The target is a serine/threonine protein kinase from Corallococcus, possibly just one domain of it: MTPPPSANAPPAPPVEDAAKAVGTLQVSAIPYATVFLGAKRLGDVQGRTSFKVAPGTYTLQFQHPAGSRTYTVVVPANGTVTQDFRAPKSR

The starting binder is a nanobody (VHH): QVQLQESGGGLVQPGGSLRLSCAASGDLSSMKLVGWYRQAPGHQRELVAVKVNGGGADYTESVKGRFTISRDNARKMVYLQMNSLKPEDTAVYYCNAAKTYSFSVDGDGYDYWGQGTQVTVSS

This is the structural model for those sequences.
């Protein structure tokens, strides 16, 4: 199994490389979470948002003071993976 | 709904091979991902292999070139061929499947998990 060619390029790719594939990671966090993809902090998320991401297998983590959750996500080339997070009740 | 049952674990010498099987009791072809995780005593559960339905596979670095995940939707089976086994491969192996492109590592998602099969690699 070989990985796809290098895939990246958000809205101003200078991009001569039309063979690059990009996937979409949609996340939802209620009420909110800090979201990490691998070692990279994607930011604070409230509700639903999307990120353009190179295809591949990643660790996705939602961090919240009431409890964190970790997922293995596979971002398909030219496709979408969606992962929802709801914070546990703290009391 | 899918229920998963692993088999094929056992005791094997270093350098040996095993083929793990995972039988599904539902429509495996609707699952976008199938995978294998393992958990050794005192360690957290770790991804071993994942395969996209109709697509490719990915592996944790320590098993690349030695392990192969496959699926047979008609027979409702997921397999893990394990070659060149090492003592550090000793663990309980879990099959899982998901209707999305995501597995919950904490076990509180919508993916389906088997109960595990023990693999022991020892001389």
């Amino acid at each position: 199994m070989t990985p796809p060619p290098s895939a990246n390029a958000p809205p101003a790719p200078p991009v001569e490389d039309a063979a690059k594939a990009v996937g979409t990671l949609q996340v939802s966090a209620i009420p909110y979470a800090t979201v990490f993809l691998g070692a990279k902090r994607l930011g604070d998320v409230q509700g639903r948002t999307s990120f353009k991401v190179a295809p591949g297998t990643y660790t996705l983590q939602f961090q919240h003071p009431a409890g964190s959750r970790t997922y293995t996500v596979v971002v398909p080339a030219n496709g979408t993976v969606t992962q929802d997070f709801r914070a546990p009740k703290s009391r | 709904q899918v229920q998963l049952q692993e088999s094929g674990g056992g005791l094997v010498q270093p350098g040996g091979s095993l083929r793990l099987s995972c039988a599904a009791s539902g429509d495996l072809s609707s699952m976008k991902l199938v995978g294998w995780y393992r958990q050794a005593p005192g360690h957290q559960r770790e991804l071993v292999a994942v395969k996209v339905n109709g697509g490719g596979a990915d592996y944790t670095e320590s098993v690349k070139g030695r392990f192969t995940i496959s699926r047979d939707n008609a027979r409702k089976m997921v397999y893990l061929q394990m070659n060149s086994l090492k003592p550090e491969d000793t663990a309980v192996y879990y099959c899982n499947a998901a209707k999305t492109y995501s597995f919950s590592v904490d076990g509180d998602g919508y993916d389906y998990w088997g109960q595990g099969t023990q693999v022991t690699v020892s001389s």

The site centres on a target β-strand running from Ser68 to Val74, along with Pro76 in the following loop and Thr57, Val81 and Gln83 on nearby strands. The nanobody's CDR3 lies alongside that strand, with binder residues 101, 103 and 105 making backbone hydrogen bonds to target Val74, Thr72 and Thr70, as if extending the sheet. CDR1, CDR2 and framework Tyr37 add side-chain contacts. Numbering is sequential along each chain and follows no antibody scheme.

All structures and effects here come from computation, not experiment. Each mutant is compared with the parent sequence, meaning the best design up to that point.

## Mutant 1: D58T

Binder Asp58, in CDR2, rests against target Thr57 and hydrogen-bonds to it. The likely effect of D58T is that predicted binding gets weaker. Threonine keeps both contacts, but binder Val50 loses its packing against target Val74. The branched side chain may shift how CDR2 sits, so the cost appears at a neighbour. Asp58 stays.

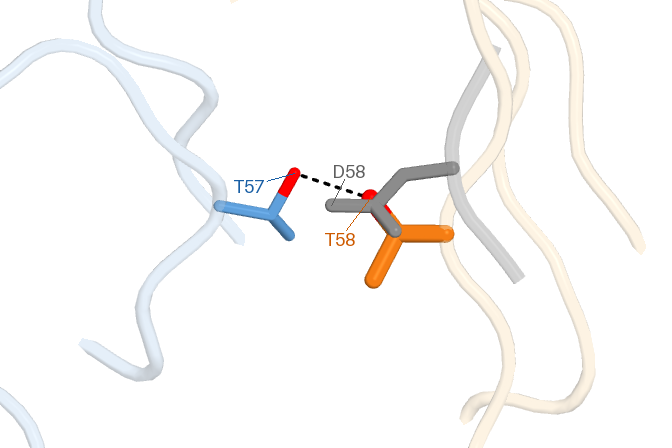
D58T beside target Thr57, with the old side chain in gray, the new one in orange and the target's residues in blue. Here and below, any dashes link polar atoms that lie close in one sampled model; the text counts only contacts that most of the models share.

## Mutant 2: S30R

Binder Ser30, in CDR1, has no lasting contact with the target. S30R probably makes no difference to modelled binding. Arginine finds no steady partner either, and a long, charged side chain presumably matters little when it has nothing to pair with. The swap is not kept.

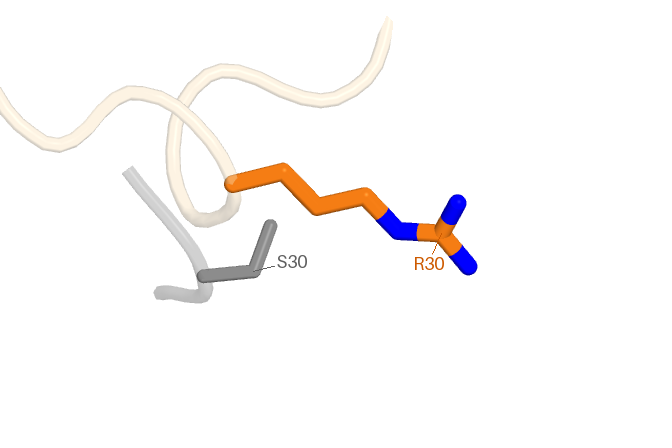
S30R, with no target residue near enough to draw.

## Mutant 3: V50N

Binder Val50, in CDR2, packs against target Val74. Upon V50N, the complex is predicted to form much less readily, and no reliable binding arrangement emerges. Asparagine is similar in size to valine but polar. Its amide would probably give up hydrogen bonds to water and get nothing back from the target's methyl groups. The parent sequence keeps Val50.

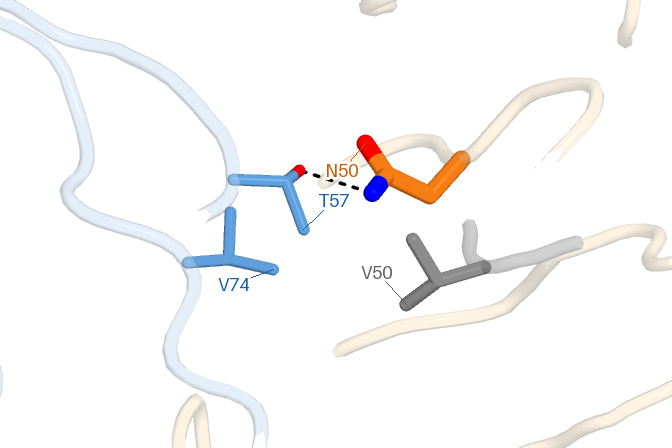
V50N with target Thr57 and Val74.

## Mutant 4: S102Q

Binder Ser102, in CDR3, hydrogen-bonds to target Gln83. The expected effect of S102Q is that binding gets much weaker. The mutant has no trustworthy placement on the target, so there are no new contacts to read. Glutamine can also hydrogen-bond, but it is considerably longer, and there may be too little room for it between two backbone-paired residues. The swap is dropped.

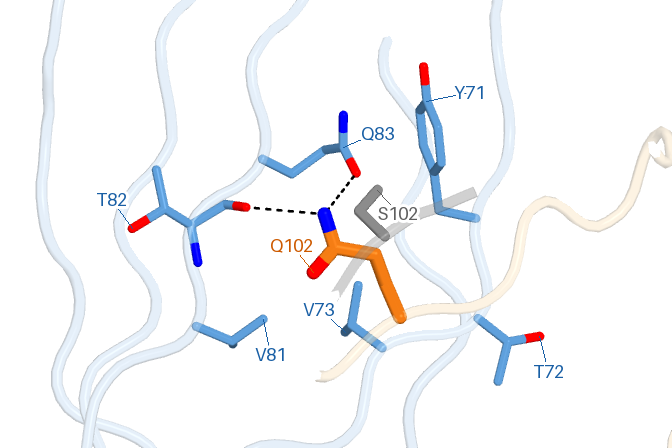
S102Q among target Tyr71, Val73, Val81 and Gln83.

## Mutant 5: G56A

Binder Gly56 sits in CDR2 and makes no steady contact with the target. G56A probably leaves predicted binding unchanged. Alanine picks up no regular contact of its own. Replacing a glycine can strain a turn, but this loop seems to accept a methyl group. With nothing gained, Gly56 stays.

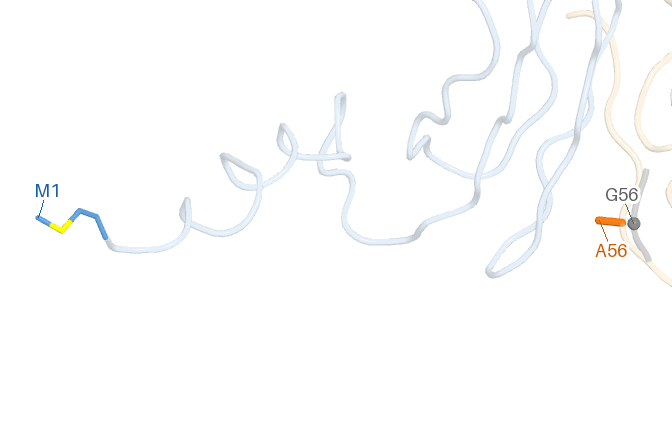
G56A with target Met1.

## Mutant 6: G56L

This swap puts a larger hydrophobic side chain at the same non-contacting binder glycine. Upon G56L, the modelled complex forms about as readily. Leucine does not settle against the target, which suggests that position 56 lies outside the working interface. Elsewhere, binder Tyr101 loses its contact with target Pro76 at no evident cost. The parent sequence is unchanged.

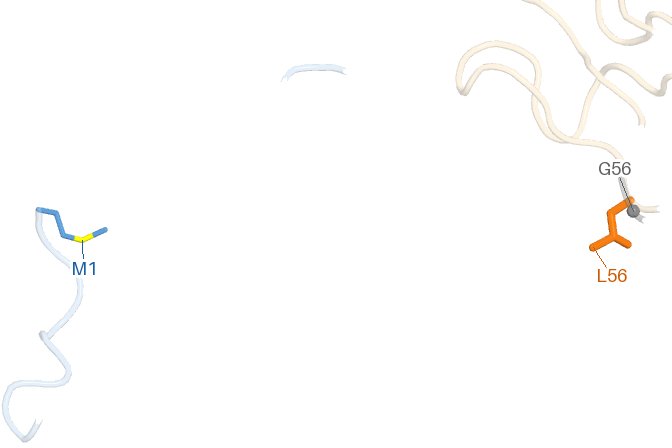
G56L with target Met1.

## Mutant 7: L33F

Binder Leu33, in CDR1, is another residue resting on target Val74. The likely effect of L33F is that computed binding gets far weaker, with no dependable docked structure. Phenylalanine is still hydrophobic, so shape is the more plausible problem. Binder Leu33, Val50 and Tyr101 all gather around one valine, and a rigid ring may not fit among them. Leu33 is retained.

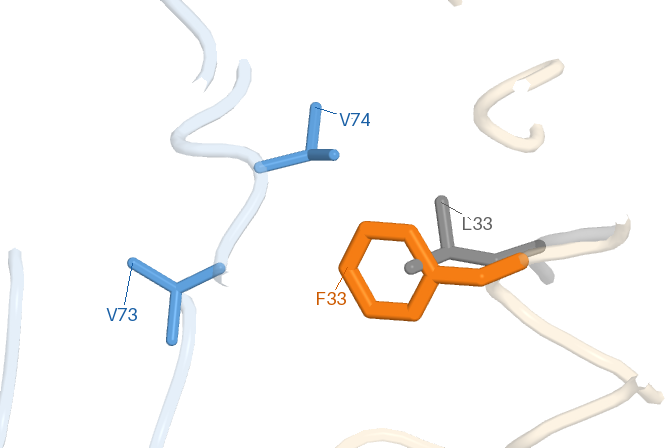
L33F laid onto the parent sequence's pose, with target Val73 and Val74.

## Mutant 8: F103W

Binder Phe103, in CDR3, pairs its backbone with target Thr72 and lays its side chain against the same residue. F103W is predicted to impair binding severely. The mutant cannot be placed on the target with confidence. My guess is that the larger double ring crowds this spot and keeps the two backbones from closing to hydrogen-bonding distance. The swap is discarded.

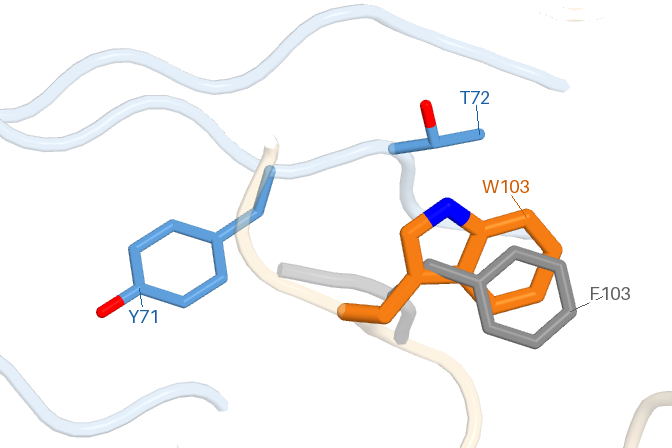
F103W laid onto the parent sequence's pose, with target Tyr71 and Thr72.

## Mutant 9: Y101I

Binder Tyr101, in CDR3, makes a backbone hydrogen bond with target Val74 and packs against Val74, Pro76 and Val81. Upon Y101I, the complex is expected to form far less readily, and no convincing pose remains. Isoleucine is hydrophobic and suits a strand, but it probably lacks the reach and broad face that let tyrosine cover this patch. Tyr101 stays.

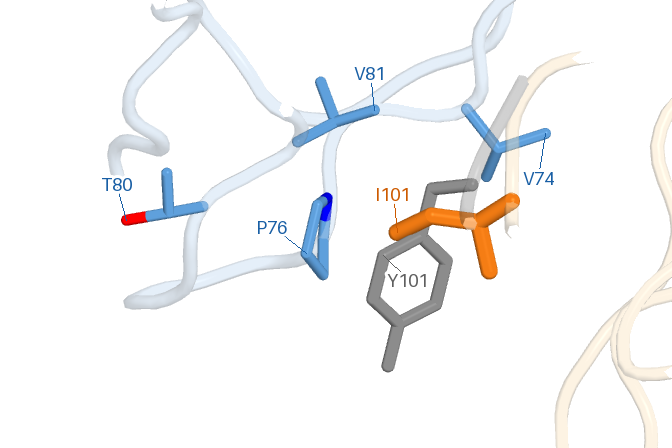
Y101I with target Val74, Pro76, Thr80 and Val81.

## Mutant 10: S104T

Binder Ser104, in CDR3, sits against target Tyr71. The predicted effect of S104T is that binding gets much weaker. Threonine still touches Tyr71, but further along the loop the salt bridge between binder Asp108 and target Arg69 disappears. One added methyl group may be enough to nudge CDR3 and pull the charges apart. The parent sequence keeps Ser104.

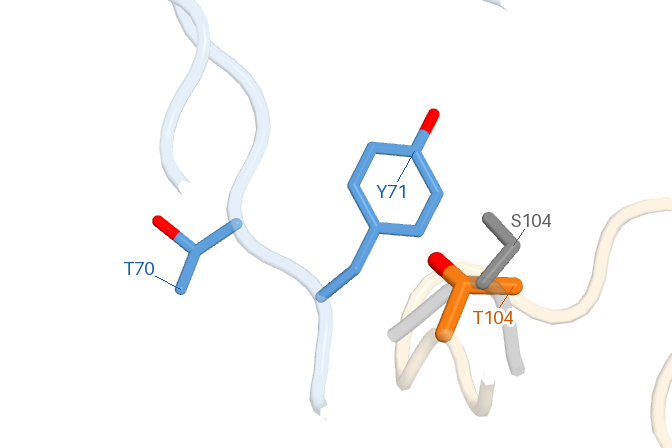
S104T beside target Thr70 and Tyr71.

## Mutant 11: S102V

Back at binder Ser102, the side chain that hydrogen-bonds to target Gln83 is swapped for valine. S102V probably improves modelled binding. The hydrogen bond goes, and Val102 packs against target Tyr71 and Val73 instead. Valine is compact and favours a strand backbone, and covering these hydrophobic neighbours seems to be worth more than a polar contact that competes with water. This mutant becomes the parent sequence.

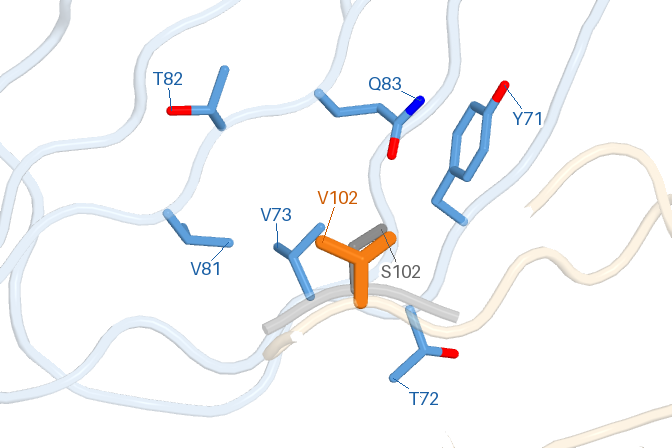
S102V among target Tyr71, Val73, Val81 and Gln83.

## Mutant 12: V105L

Binder Val105, in CDR3, pairs its backbone with target Thr70 and packs against Thr70 and Tyr71. Upon V105L, the computed complex forms much less readily. Leucine keeps both interactions with Thr70 but loses Tyr71, and binder Val50 comes away from target Val74. Leucine branches one carbon further from the backbone, which may spoil the close fit and tilt the binder. Val105 stays.

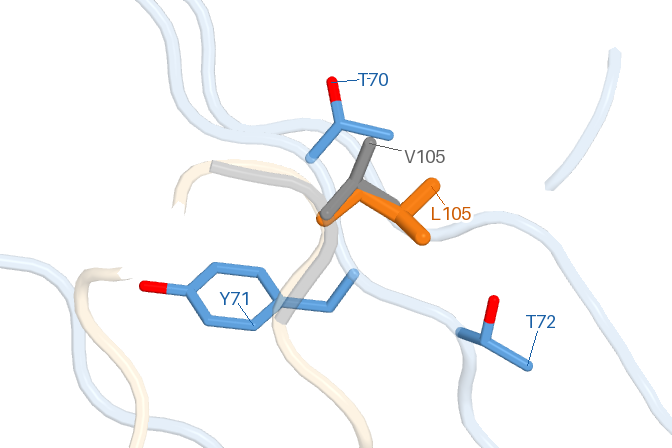
V105L with target Thr70, Tyr71 and Thr72.

## Mutant 13: V102G

Binder Val102 now packs against target Tyr71 and Val73, and this swap removes its side chain. The likely effect of V102G is that predicted binding gets far weaker. No credible complex is found. Glycine offers neither valine's packing nor serine's hydrogen bond, and its flexibility probably makes the strand harder to hold in register. Val102 is retained.

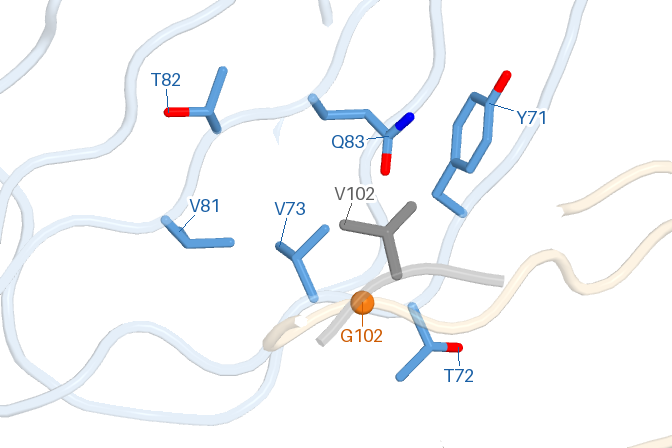
V102G among target Tyr71, Val73, Val81 and Gln83.

## Mutant 14: V102L

Here binder Val102 gives way to a hydrophobic residue one carbon larger, facing the same target Tyr71 and Val73. V102L is expected to impair binding badly, and the mutant's position on the target is uncertain. Taken with glutamine and glycine, this suggests a shallow space that needs a side chain but only accepts a short one. The parent sequence keeps valine.

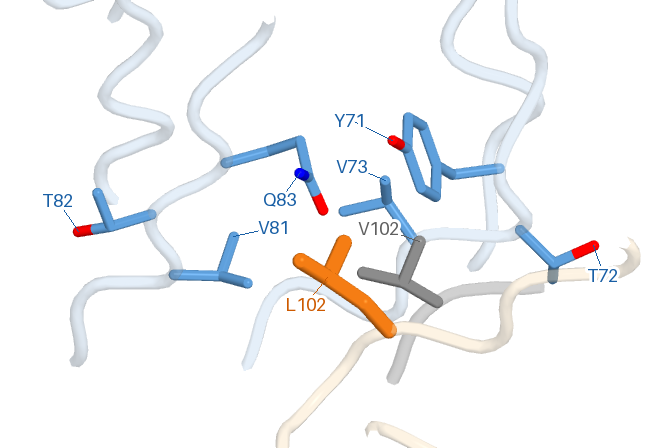
V102L among target Tyr71, Val73, Val81 and Gln83.

## Mutant 15: Y101T

This swap replaces binder Tyr101, which spans target Val74, Pro76 and Val81, with a small residue that also carries a hydroxyl. Upon Y101T, the complex is predicted to form far less readily, without any reliable pose. Threonine and isoleucine differ in polarity yet fare alike, which points to the missing aromatic ring as the shared problem. The swap is dropped.

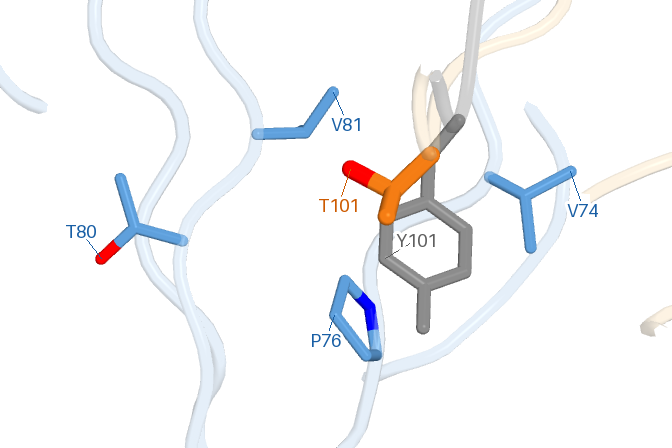
Y101T laid onto the parent sequence's pose, with target Val74, Pro76, Thr80 and Val81.

## Mutant 16: F103I

Binder Phe103 meets target Thr72 through both its backbone and its ring. The modelled effect of F103I is that binding gets stronger. Ile103 keeps the backbone hydrogen bond but no longer packs against Thr72, while binder Asp108 adds a packing contact to its salt bridge with target Arg69.

Given the tryptophan result, a plausible reading is that bulk is a burden here. A smaller, β-branched residue may let the strand pair more comfortably, though the contacts alone don't prove it. F103I joins S102V in the parent sequence.

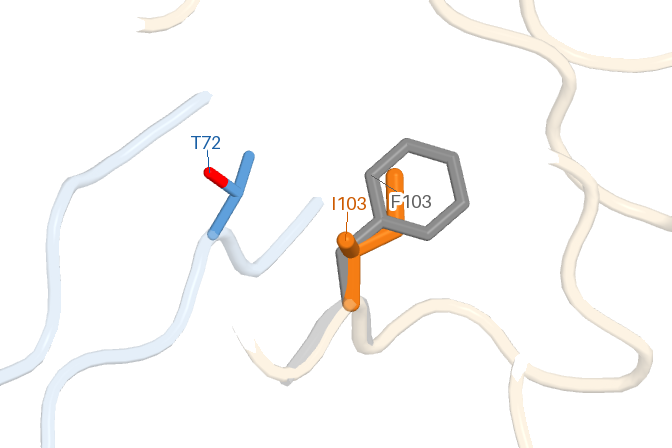
F103I beside target Thr72.

## Mutant 17: D106E

Binder Asp106, in CDR3, packs against target Arg69 and hydrogen-bonds to the backbone of target Thr70. D106E probably impairs computed binding. Glutamate keeps both interactions and adds packing on Thr70, while binder Asp108 loses its packing on Arg69. Those changes don't clearly explain the drop, but a longer, more flexible side chain may pay more to hold the same hydrogen bond. Asp106 stays.

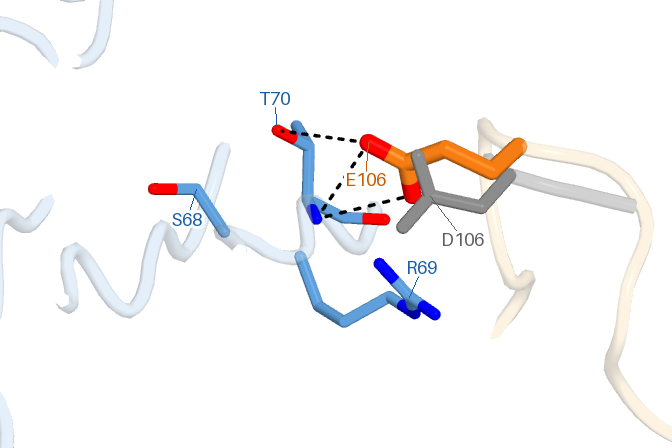
D106E with target Ser68, Arg69 and Thr70, the old binder laid onto the new pose.

## Mutant 18: V34T

Binder Val34, in CDR1, follows Leu33 in sequence but has no steady target contact. Upon V34T, the complex is expected to form about as readily. Threonine has nearly the same shape and also stays clear of the target. Binder Asp108 again loses its packing on target Arg69, so that contact seems to matter little by itself. The swap is not carried forward.

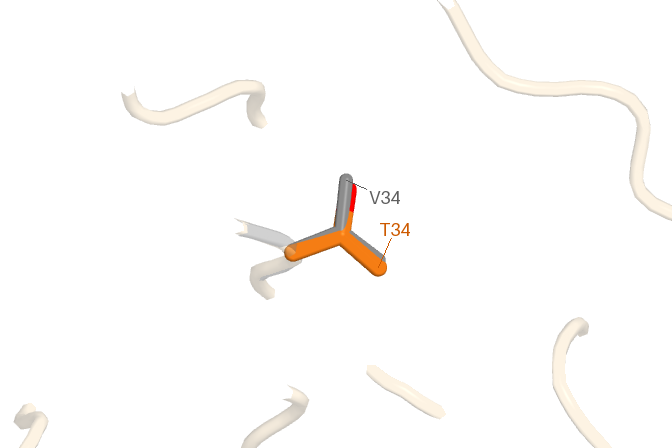
V34T with the old binder laid onto the new pose, and no target residue near enough to draw.

## Mutant 19: D106G

This swap strips the side chain from binder Asp106, which lies against target Arg69 and bonds to the Thr70 backbone. The likely effect of D106G is that predicted binding gets much weaker. Gly106 only grazes Thr70, and both the hydrogen bond and the Arg69 contact are gone. Aspartate appears to anchor this end of the paired strand, and glycine probably loosens the loop too. Asp106 is retained.

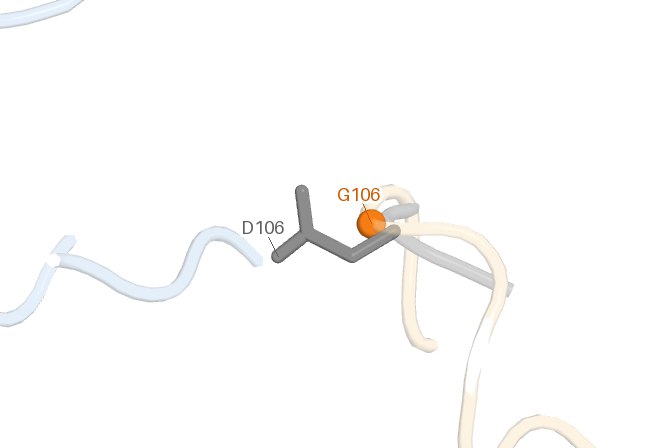
D106G with the old binder laid onto the new pose, and no target residue near enough to draw.

## What the target wants

The best design overall carries S102V and F103I: QVQLQESGGGLVQPGGSLRLSCAASGDLSSMKLVGWYRQAPGHQRELVAVKVNGGGADYTESVKGRFTISRDNARKMVYLQMNSLKPEDTAVYYCNAAKTYVISVDGDGYDYWGQGTQVTVSS

Its interface is modelled with confidence, and it is predicted to bind much better than the starting nanobody.

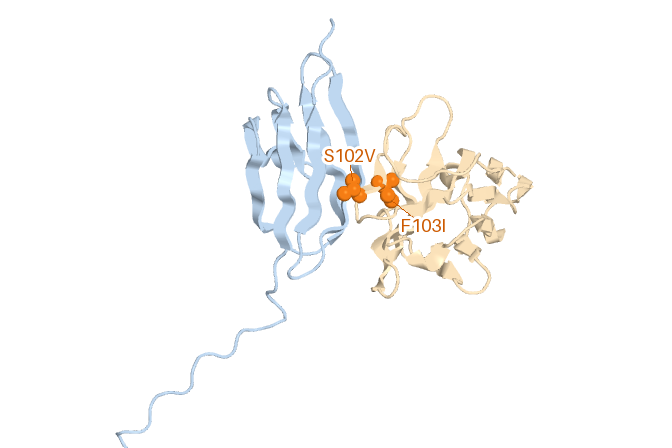
The whole final complex, with the target in pale blue, the binder in pale orange and the changed side chains, Val102 and Ile103, as orange spheres.

The predictions favor a CDR3 that pairs as a strand with target Thr70, Thr72 and Val74, with each side chain closely sized to its place. Binder position 101 does best with tyrosine's broad ring over target Val74, Pro76 and Val81. Position 102 wants a short hydrophobic residue, valine, against target Tyr71 and Val73. Position 103 seems to contribute mainly its backbone and prefers isoleucine to an aromatic ring. Against target Tyr71, small Ser104 and compact Val105 fit best. At the far end, the models favor the short acidic Asp106 beside target Arg69 and Thr70, with Asp108 keeping its salt bridge to Arg69.

Outside CDR3, they favor aliphatic Leu33 and Val50 around target Val74, and Asp58 against target Thr57. Binder Tyr37 hydrogen-bonds to target Thr72 in both the starting and final designs, but its importance is untested. The swaps at binder positions 30, 34 and 56 make little predicted difference.

What the predictions disfavor is extra length or bulk at binder positions 102 to 106, glycine at 102 or 106, a smaller residue in place of Tyr101, a ring at 33 and a polar amide at 50. Conservative swaps need care as well, since a single added carbon at 102, 104, 105 or 106 is enough to weaken modelled binding.